Student: The target is a KfrA N-terminal DNA-binding domain-containing protein from Burkholderiales, and the binder is a nanobody, numbered sequentially along its chain.

Target: MTNQYPEVLARLRTDISLTVERLHAGTSPSEIANGLLAQGLTTMEIVIVFREATGASIRDLKGFGQWWSERGVTDRDAFDSWAAKAFLQ

Starting design: QVQLVESGGGLVQAGGSLRLSCAASGSTSSIYSMGWYRQAPGKQRDFLAVILSGGGTSYADSVKGRFTISRDNAKNTAYLQMNSLKVEDTAVYYCAATLLGESGNVYWGQGTQVTVSS

Predicted starting complex, target first:
């Protein structure tokens, strides 16, 4: 658990850095999440990427996977609104 | 480090309007989310609204249609326009912000009192 987290962060470093850049540029959370899903990241890996990029807690982000299906996040406006609240917590 | 200072609170009659401001200072270049909470005496701090640097917003159901959040990224300032105020809106209003690339840190202001009289 804690002994594997630094290894996970190292593996996700580029995804985290790119996500910070894209969020800074105003890219929507749903667009970023769909891109990461398409790259093959798991739900937990995507949660970790957003946690590290935004500072939001894993507890507040754990609902991310409820929003997507095989095709990713389809109700993007609702997801983006929900995520915005999570990013302030 | 970021410091947040709220202003614009005060006494207002029910049905009136008030505009709160939250000015951020310090290392502000990475501010991502900014938002507002409120806390009435004896109650938990309640989420009201958030705005992301890209413009996305979310509102608590209790204030949708009456409150509008906005921000001026160049000034690192967020605003809460509060219309159709009710006595139940009486609380201390707190600004909050997060920074990109910082895990676990929510920055809070000291709060500004809003009192709505009937």
């Amino acid at each position: 658990m804690t002994n594997q987290y630094p290894e996970v962060l190292a593996r996700l470093r580029t995804d985290i850095s790119l996500t910070v850049e894209r969020l800074h540029a105003g890219t929507s959370p749903s667009e970023i999440a769909n891109g990461l899903l398409a790259q093959g990241l798991t739900t937990m890996e995507i949660v970790i990427v957003f946690r590290e990029a935004t500072g939001a807690s894993i507890r507040d982000l754990k609902g991310f996977g409820q929003w997507w299906s095989e095709r990713g996040v389809t109700d993007r406006d609702a997801f983006d609104s929900w995520a915005a609240k999570a990013f302030l917590q | 480090q970021v410091q947040l200072v709220e202003s614009g609170g005060g006494l207002v009659q029910a049905g009136g309007s008030l505009r709160l401001s939250c000015a951020a200072s310090g290392s502000t270049s990475s501010i991502y989310s900014m938002g507002w909470y409120r806390q009435a005496p004896g109650k938990q701090r309640d989420f009201l609204a958030v705005i992301l640097s890209g413009g996305g917003t979310s509102y608590a159901d209790s204030v949708k249609g009456r409150f509008t959040i906005s921000r001026d990224n160049a000034k690192n300032t967020a605003y809460l326009q509060m219309n159709s105020l009710k006595v139940e809106d009486t609380a201390v209003y707190y600004c909050a912000a997060t920074l990109l690339g910082e895990s676990g840190n929510v920055y809070w202001g000291q709060g500004t009192q809003v009192t709505v009289s009937s």

How does this design sit?

Tutor: Every structure and outcome here is a computational prediction, not a measurement. The binder lies against mostly helical surface. Its Ser33, Tyr37, Phe47, Val50 and Thr98 surround target Leu88, while Tyr32 and Leu52 meet target Phe87. In CDR2, Ser58 hydrogen-bonds to target Ser81. In CDR3, Leu100 rests on target Leu23 and His24, and Gly101 and Gly104 form backbone hydrogen bonds with target Ala53 and Gly55.

Student: With that as the working design, the first candidate changes Thr57 to Tyr, Thr98 to Leu and Glu102 to Asn. Thr98 packs against target Leu88, while Thr57 grazes target Ser81, and Glu102 target Thr54 and Gly55. What happens?

Tutor: The modelled interface deteriorates, so the edits are dropped. Leu98 meets target Thr54 and Phe87 instead of Leu88, and Tyr57 and Asn102 add little. Binder Ser33 and Phe47 also lose their packing against Leu88, so a loosened cluster there may be the cost.

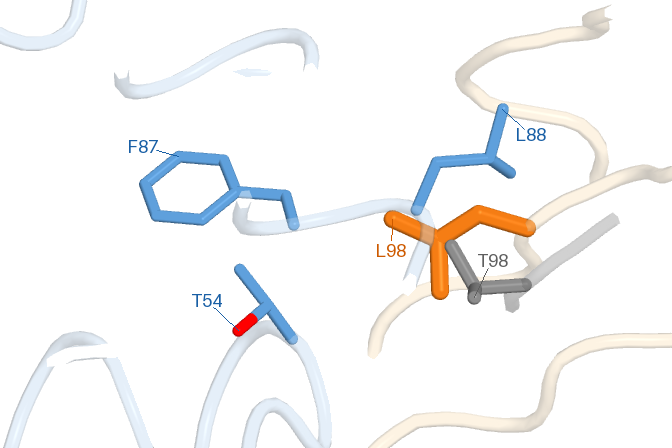
Thr98 to Leu is shown with the old side chain gray, the new one orange, and target Thr54, Phe87 and Leu88 blue. Dashes in these pictures mark polar contacts in a single prediction; the text counts only contacts that most of the models share.

Student: What about Val50 to Phe with Ser58 to Asn? Val50 sits against target Ala84 and Leu88, and Ser58 bonds to both backbone and side chain of target Ser81.

Tutor: The modelled interface deteriorates sharply, leaving no reliable placement for the binder. Both replacements are larger and may crowd that helix.

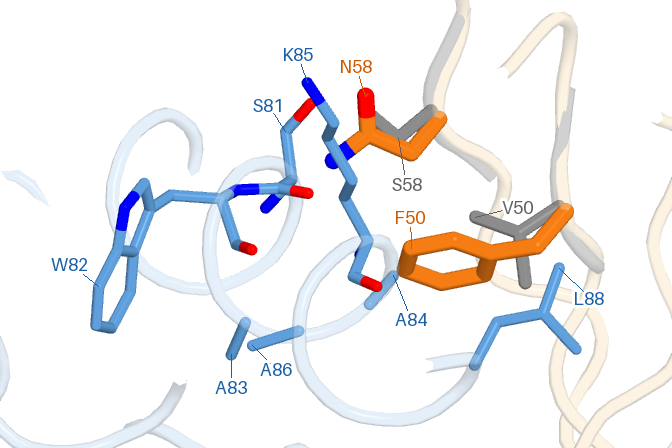
Ser58 to Asn and Val50 to Phe are overlaid on the earlier pose beside target Ser81, Ala84 and Leu88.

Student: Take Ser33 to Gly, Ser53 to Ala and Ser58 to Gly. Ser33 bonds to the backbone of target Phe87, Ser53 brushes target Leu23 and His24, and Ser58 holds target Ser81.

Tutor: There is a large deterioration, and the pose becomes uncertain. Removing the hydrogen-bonding hydroxyls of Ser33 and Ser58 is a plausible cause.

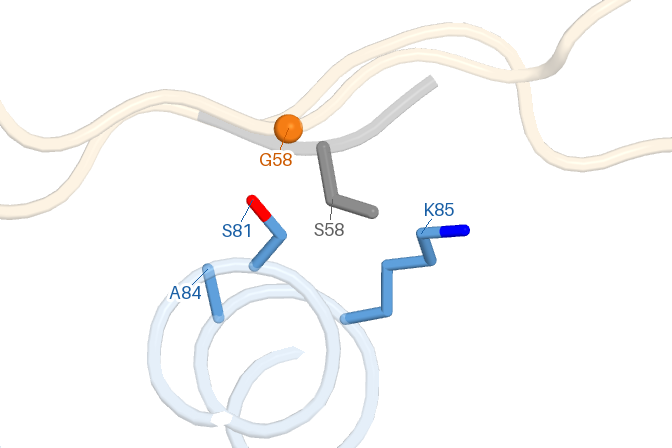
Ser58 to Gly appears with target Ser81, Ala84 and Lys85.

Student: And Met34 to Val with Ser53 to Glu? Met34 only grazes target Leu88, as Ser53 does target Leu23 and His24.

Tutor: The modelled interface deteriorates badly, with no dependable pose. Such faint original contacts don't explain why.

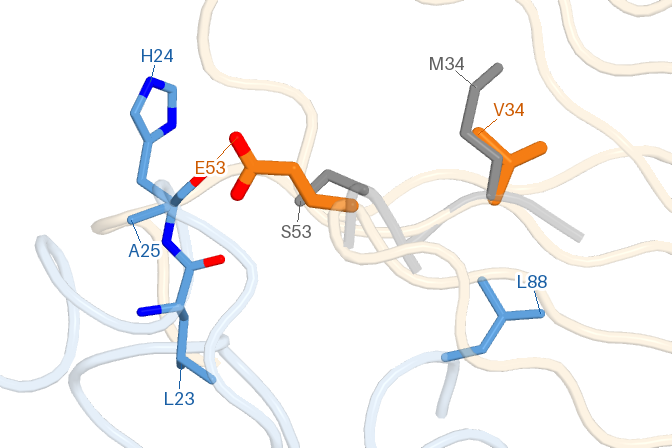
Ser53 to Glu and Met34 to Val are laid onto the earlier pose near target Leu23, His24 and Leu88.

Student: Next come Ser33 to Val, Met34 to Trp and Leu99 to Thr. Ser33 has its bond to target Phe87, while Met34 and Leu99 skim target Leu88 and Thr54, respectively.

Tutor: The modelled interface deteriorates. Val33 still meets target Leu88 but has no hydroxyl for Phe87. Despite some new packing elsewhere, binder Leu52 leaves Phe87, Phe47 leaves Leu88, and Ser58 loses its bond to the side chain of target Ser81. Those losses probably outweigh the gains.

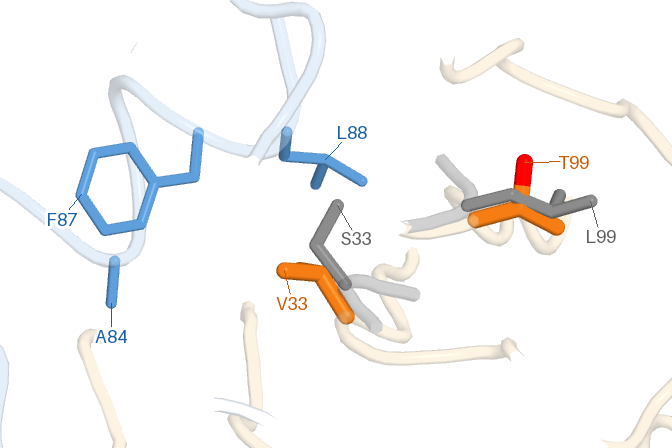
Ser33 to Val and Leu99 to Thr are drawn with target Ala84, Phe87 and Leu88.

Student: How do Gly54 to Val and Ala97 to Leu fare? The originals lightly touch target Gly26 and Leu88, respectively.

Tutor: The deterioration is severe, and the binder cannot be placed with confidence. These small residues may occupy spots where the nanobody has little room for bulk.

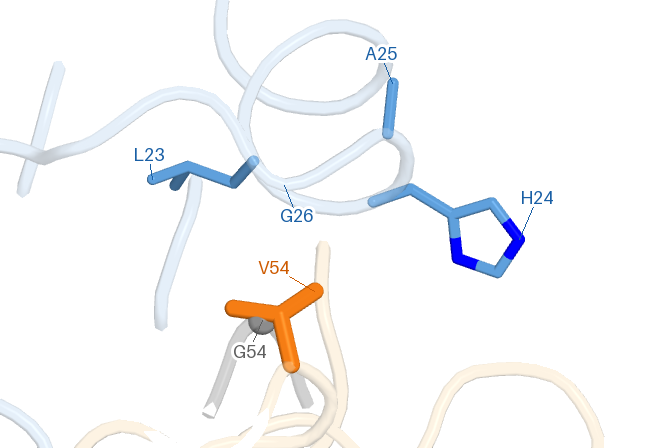
Gly54 to Val is shown near target Leu23, His24 and Gly26.

Student: Suppose the edits are Ser58 to Asp, at the contact with target Ser81, and Val106 to Ala, which brushes target Leu88 and Gln89.

Tutor: The modelled interface deteriorates greatly, and no clear pose remains. Charged aspartate cannot donate a hydrogen bond as serine's hydroxyl does, which may matter here.

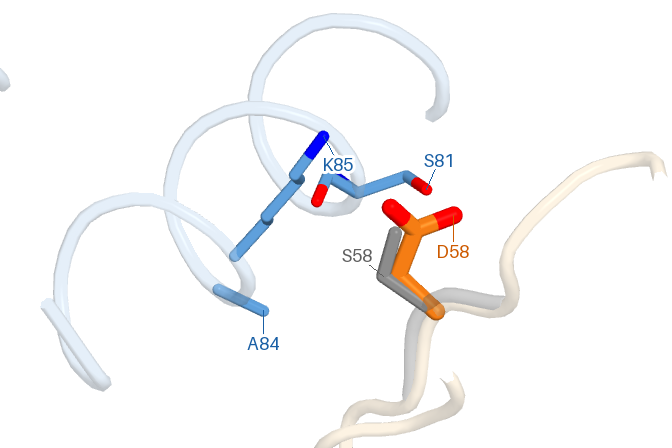
Ser58 to Asp is superimposed on the earlier pose beside target Ser81, Ala84 and Lys85.

Student: What of Ser29 to Thr, Leu99 to Val and Gly101 to Asp? Ser29 grazes target His24, Leu99 grazes target Thr54, and Gly101 has its backbone bond to target Ala53.

Tutor: A steep deterioration follows, with the placement in doubt. Asp101 might be repelled by nearby target Glu52, though the other edits could contribute.

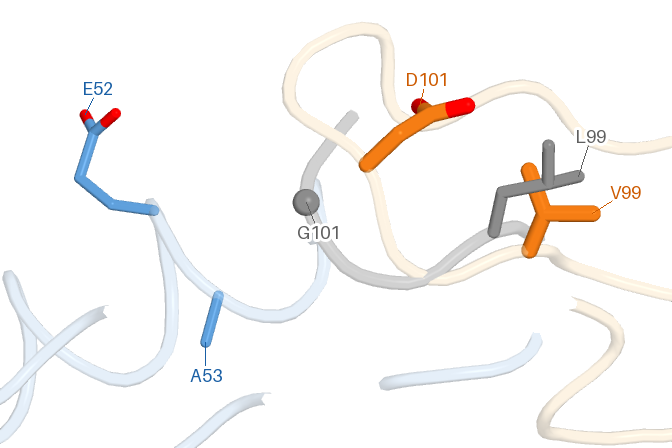
Gly101 to Asp and Leu99 to Val appear with target Glu52 and Ala53.

Student: Consider Tyr32 to Val, Ser58 to His and Thr98 to His. Tyr32 lies against target Leu23, Thr54 and Phe87, Ser58 against target Ser81, and Thr98 against target Leu88.

Tutor: The modelled interface deteriorates heavily. There is no trustworthy pose to inspect, but disturbing several contacting residues together may be too much.

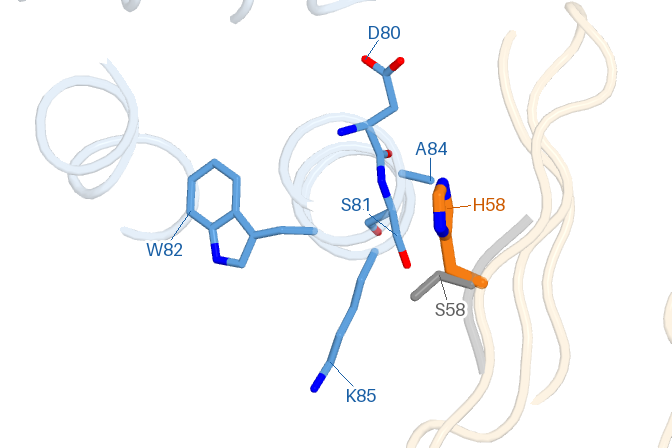
Ser58 to His is overlaid on the earlier pose near target Asp80, Ser81 and Lys85.

Student: Another candidate has Val50 to Leu, Ser58 to Leu and Thr98 to Tyr. Val50 and Thr98 flank target Leu88, and Ser58 bonds to target Ser81.

Tutor: It brings a large deterioration and an unresolved pose. Every replacement is bulkier, and leucine's side chain cannot hydrogen-bond, so crowding and lost bonds are both plausible.

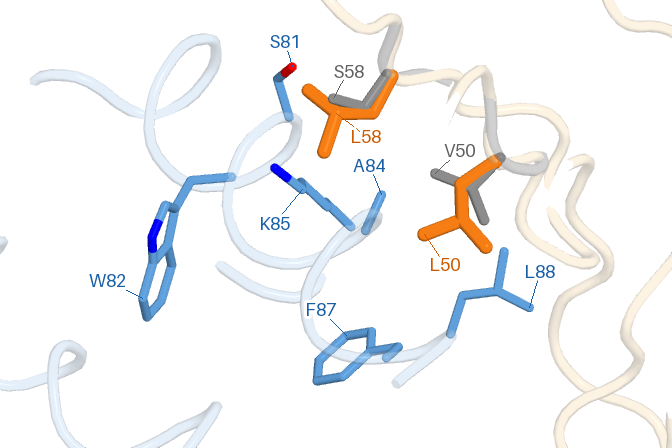
Ser58 to Leu and Val50 to Leu are set on the earlier pose with target Ser81, Ala84 and Leu88.

Student: What if Ser58 to Asp, facing target Ser81, comes with Ser103 to Leu? Ser103 just reaches target Gly55.

Tutor: Again the modelled interface deteriorates sharply and the pose is unreliable. Asp58 fares poorly with different partners, which casts suspicion on it.

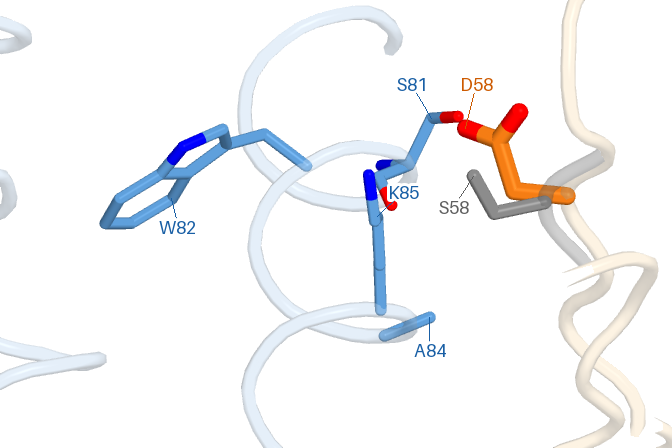
Ser58 to Asp is laid onto the earlier pose near target Ser81, Trp82 and Lys85.

Student: How about Ser30 to Arg and Gly101 to Leu? Ser30 has no consistent target contact, and Gly101 bonds through its backbone to target Ala53.

Tutor: The modelled interface improves, and this becomes the working design. Leu101 keeps the backbone bond and adds packing against target Val20, while binder Leu100 gains target Val20 and Thr54. Arg30 only brushes Val20, so the extended hydrophobic contact is the likelier reason, though neither edit is tested alone.

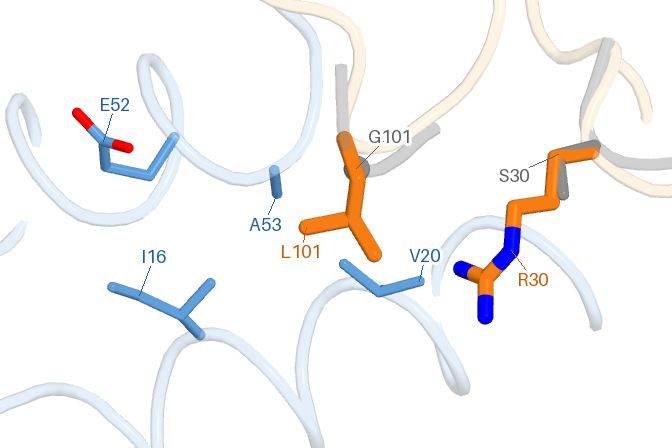
Gly101 to Leu and Ser30 to Arg are shown with target Ile16, Val20 and Ala53.

Student: From there, take Leu52 to Arg, Ser58 to Asn and Ala96 to Leu. Leu52 covers target Ala84 and Phe87, Ser58 holds target Ser81, and Ala96 sits against target Leu88.

Tutor: The modelled interface deteriorates drastically, without a credible pose. A charge on a nonpolar patch, altered bonds to Ser81 or crowding at Leu88 could each be responsible.

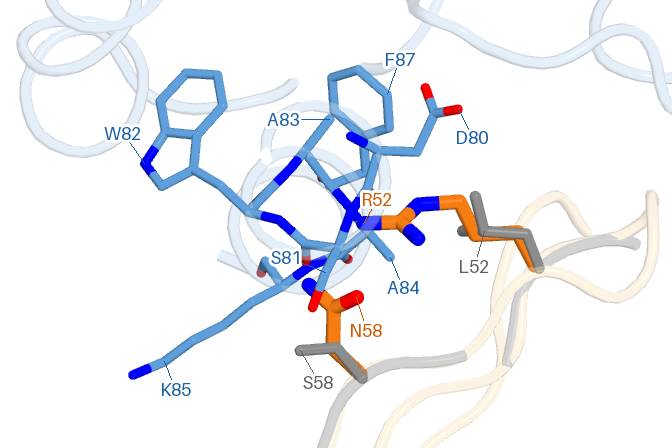
Ser58 to Asn and Leu52 to Arg are overlaid on the earlier pose beside target Ser81, Ala84 and Phe87.

Student: And Ser53 to Arg with Leu99 to Arg? In the working design, Ser53 bonds to the backbone of target Leu23, and Leu99 skims target Thr54.

Tutor: This improves the modelled interface, and both edits are kept. Arg53 lies against target His24 and bonds to its backbone, while Arg99 still hardly meets Thr54. Arginine's length may let position 53 combine packing with hydrogen bonding.

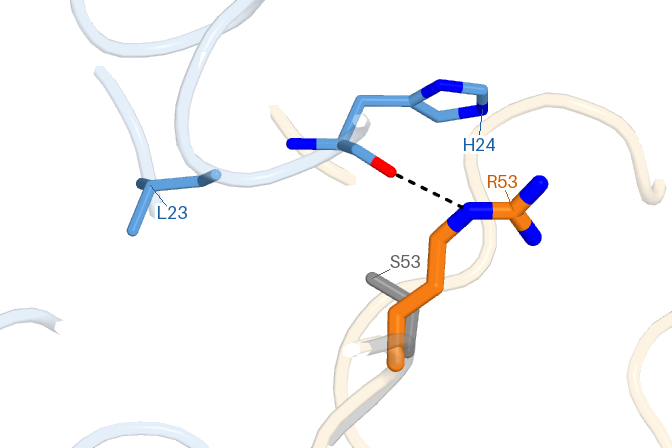
Ser53 to Arg is drawn with target Leu23 and His24.

Student: What follows from Leu52 to Met and Arg53 to Ala? Leu52 now contacts target Pro29, Ala84 and Phe87, and Arg53 engages target His24.

Tutor: The modelled interface deteriorates, so the working design stands. Met52 misses Phe87, Ala53 only grazes target Leu23 and His24, and binder Ser33 and Thr98 lose hydrogen bonds to the Phe87 backbone. The hold on both patches seems to loosen.

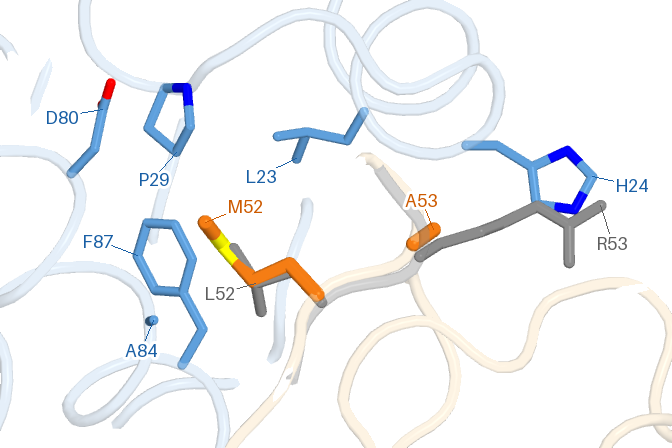
Leu52 to Met and Arg53 to Ala appear with target His24, Pro29, Ala84 and Phe87.

Student: Now take Tyr32 to Leu, Gly56 to Ser and Thr98 to Arg. Tyr32 rests on target Leu23 and Phe87, and Gly56 brushes target Ala84. Thr98 contacts target Leu88 and bonds to the Phe87 backbone.

Tutor: The modelled interface improves, and all three edits carry forward. Arg98 stays against Leu88 and bonds to the backbones of target Gly55, Leu88 and Gln89. Leu32 covers target Leu23, Thr54 and Phe87, while Ser56 makes only glancing contacts. Binder Val50 gains target Lys85 and the Thr57 backbone bonds to target Ser81, although Phe47 loses Leu88 and Gly104 its bond to Gly55. Arginine bridging separate target segments is a plausible reason, but its share is not isolated.

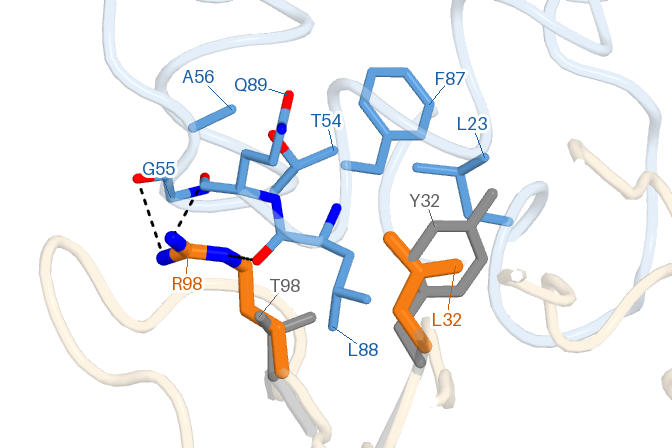
Thr98 to Arg and Tyr32 to Leu are shown with target Leu23, Thr54, Gly55, Phe87, Leu88 and Gln89.

Student: Which design comes out best overall?

Tutor: The one carrying Ser30 to Arg, Tyr32 to Leu, Ser53 to Arg, Gly56 to Ser, Thr98 to Arg, Leu99 to Arg and Gly101 to Leu. Its interface is confidently predicted and greatly improved over the start.

Final design: QVQLVESGGGLVQAGGSLRLSCAASGSTSRILSMGWYRQAPGKQRDFLAVILRGGSTSYADSVKGRFTISRDNAKNTAYLQMNSLKVEDTAVYYCAARRLLESGNVYWGQGTQVTVSS

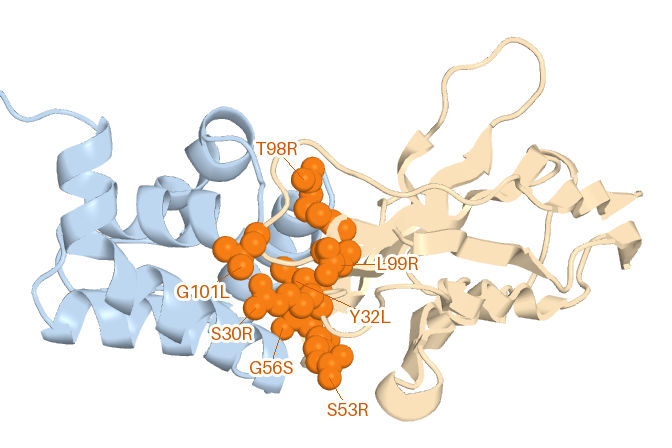
The final complex has the target pale blue and the binder pale orange, with side chains that differ from the start as orange spheres.

Student: So what does this target want from a binder?

Tutor: The predictions favor a close fit around target Ala84, Phe87 and Leu88, supplied by binder Leu32, Tyr37, Val50, Leu52 and a small Ala96. They also favor hydrophobic side chains at binder positions 100 and 101, against target Val20.

For polar contacts, they favor small hydroxyls at binder Ser33 and Ser58, facing target Phe87 and Ser81, and long hydrogen-bond donors at Arg53 and Arg98 that reach the target's backbone.

Above all, they argue against replacing binder Ser58: every candidate doing so deteriorates greatly, though each also carries other edits. With the same caveat, they disfavor extra bulk at binder positions 50, 54, 96 and 97, a charge at 52, and acidic side chains at 53 or 101.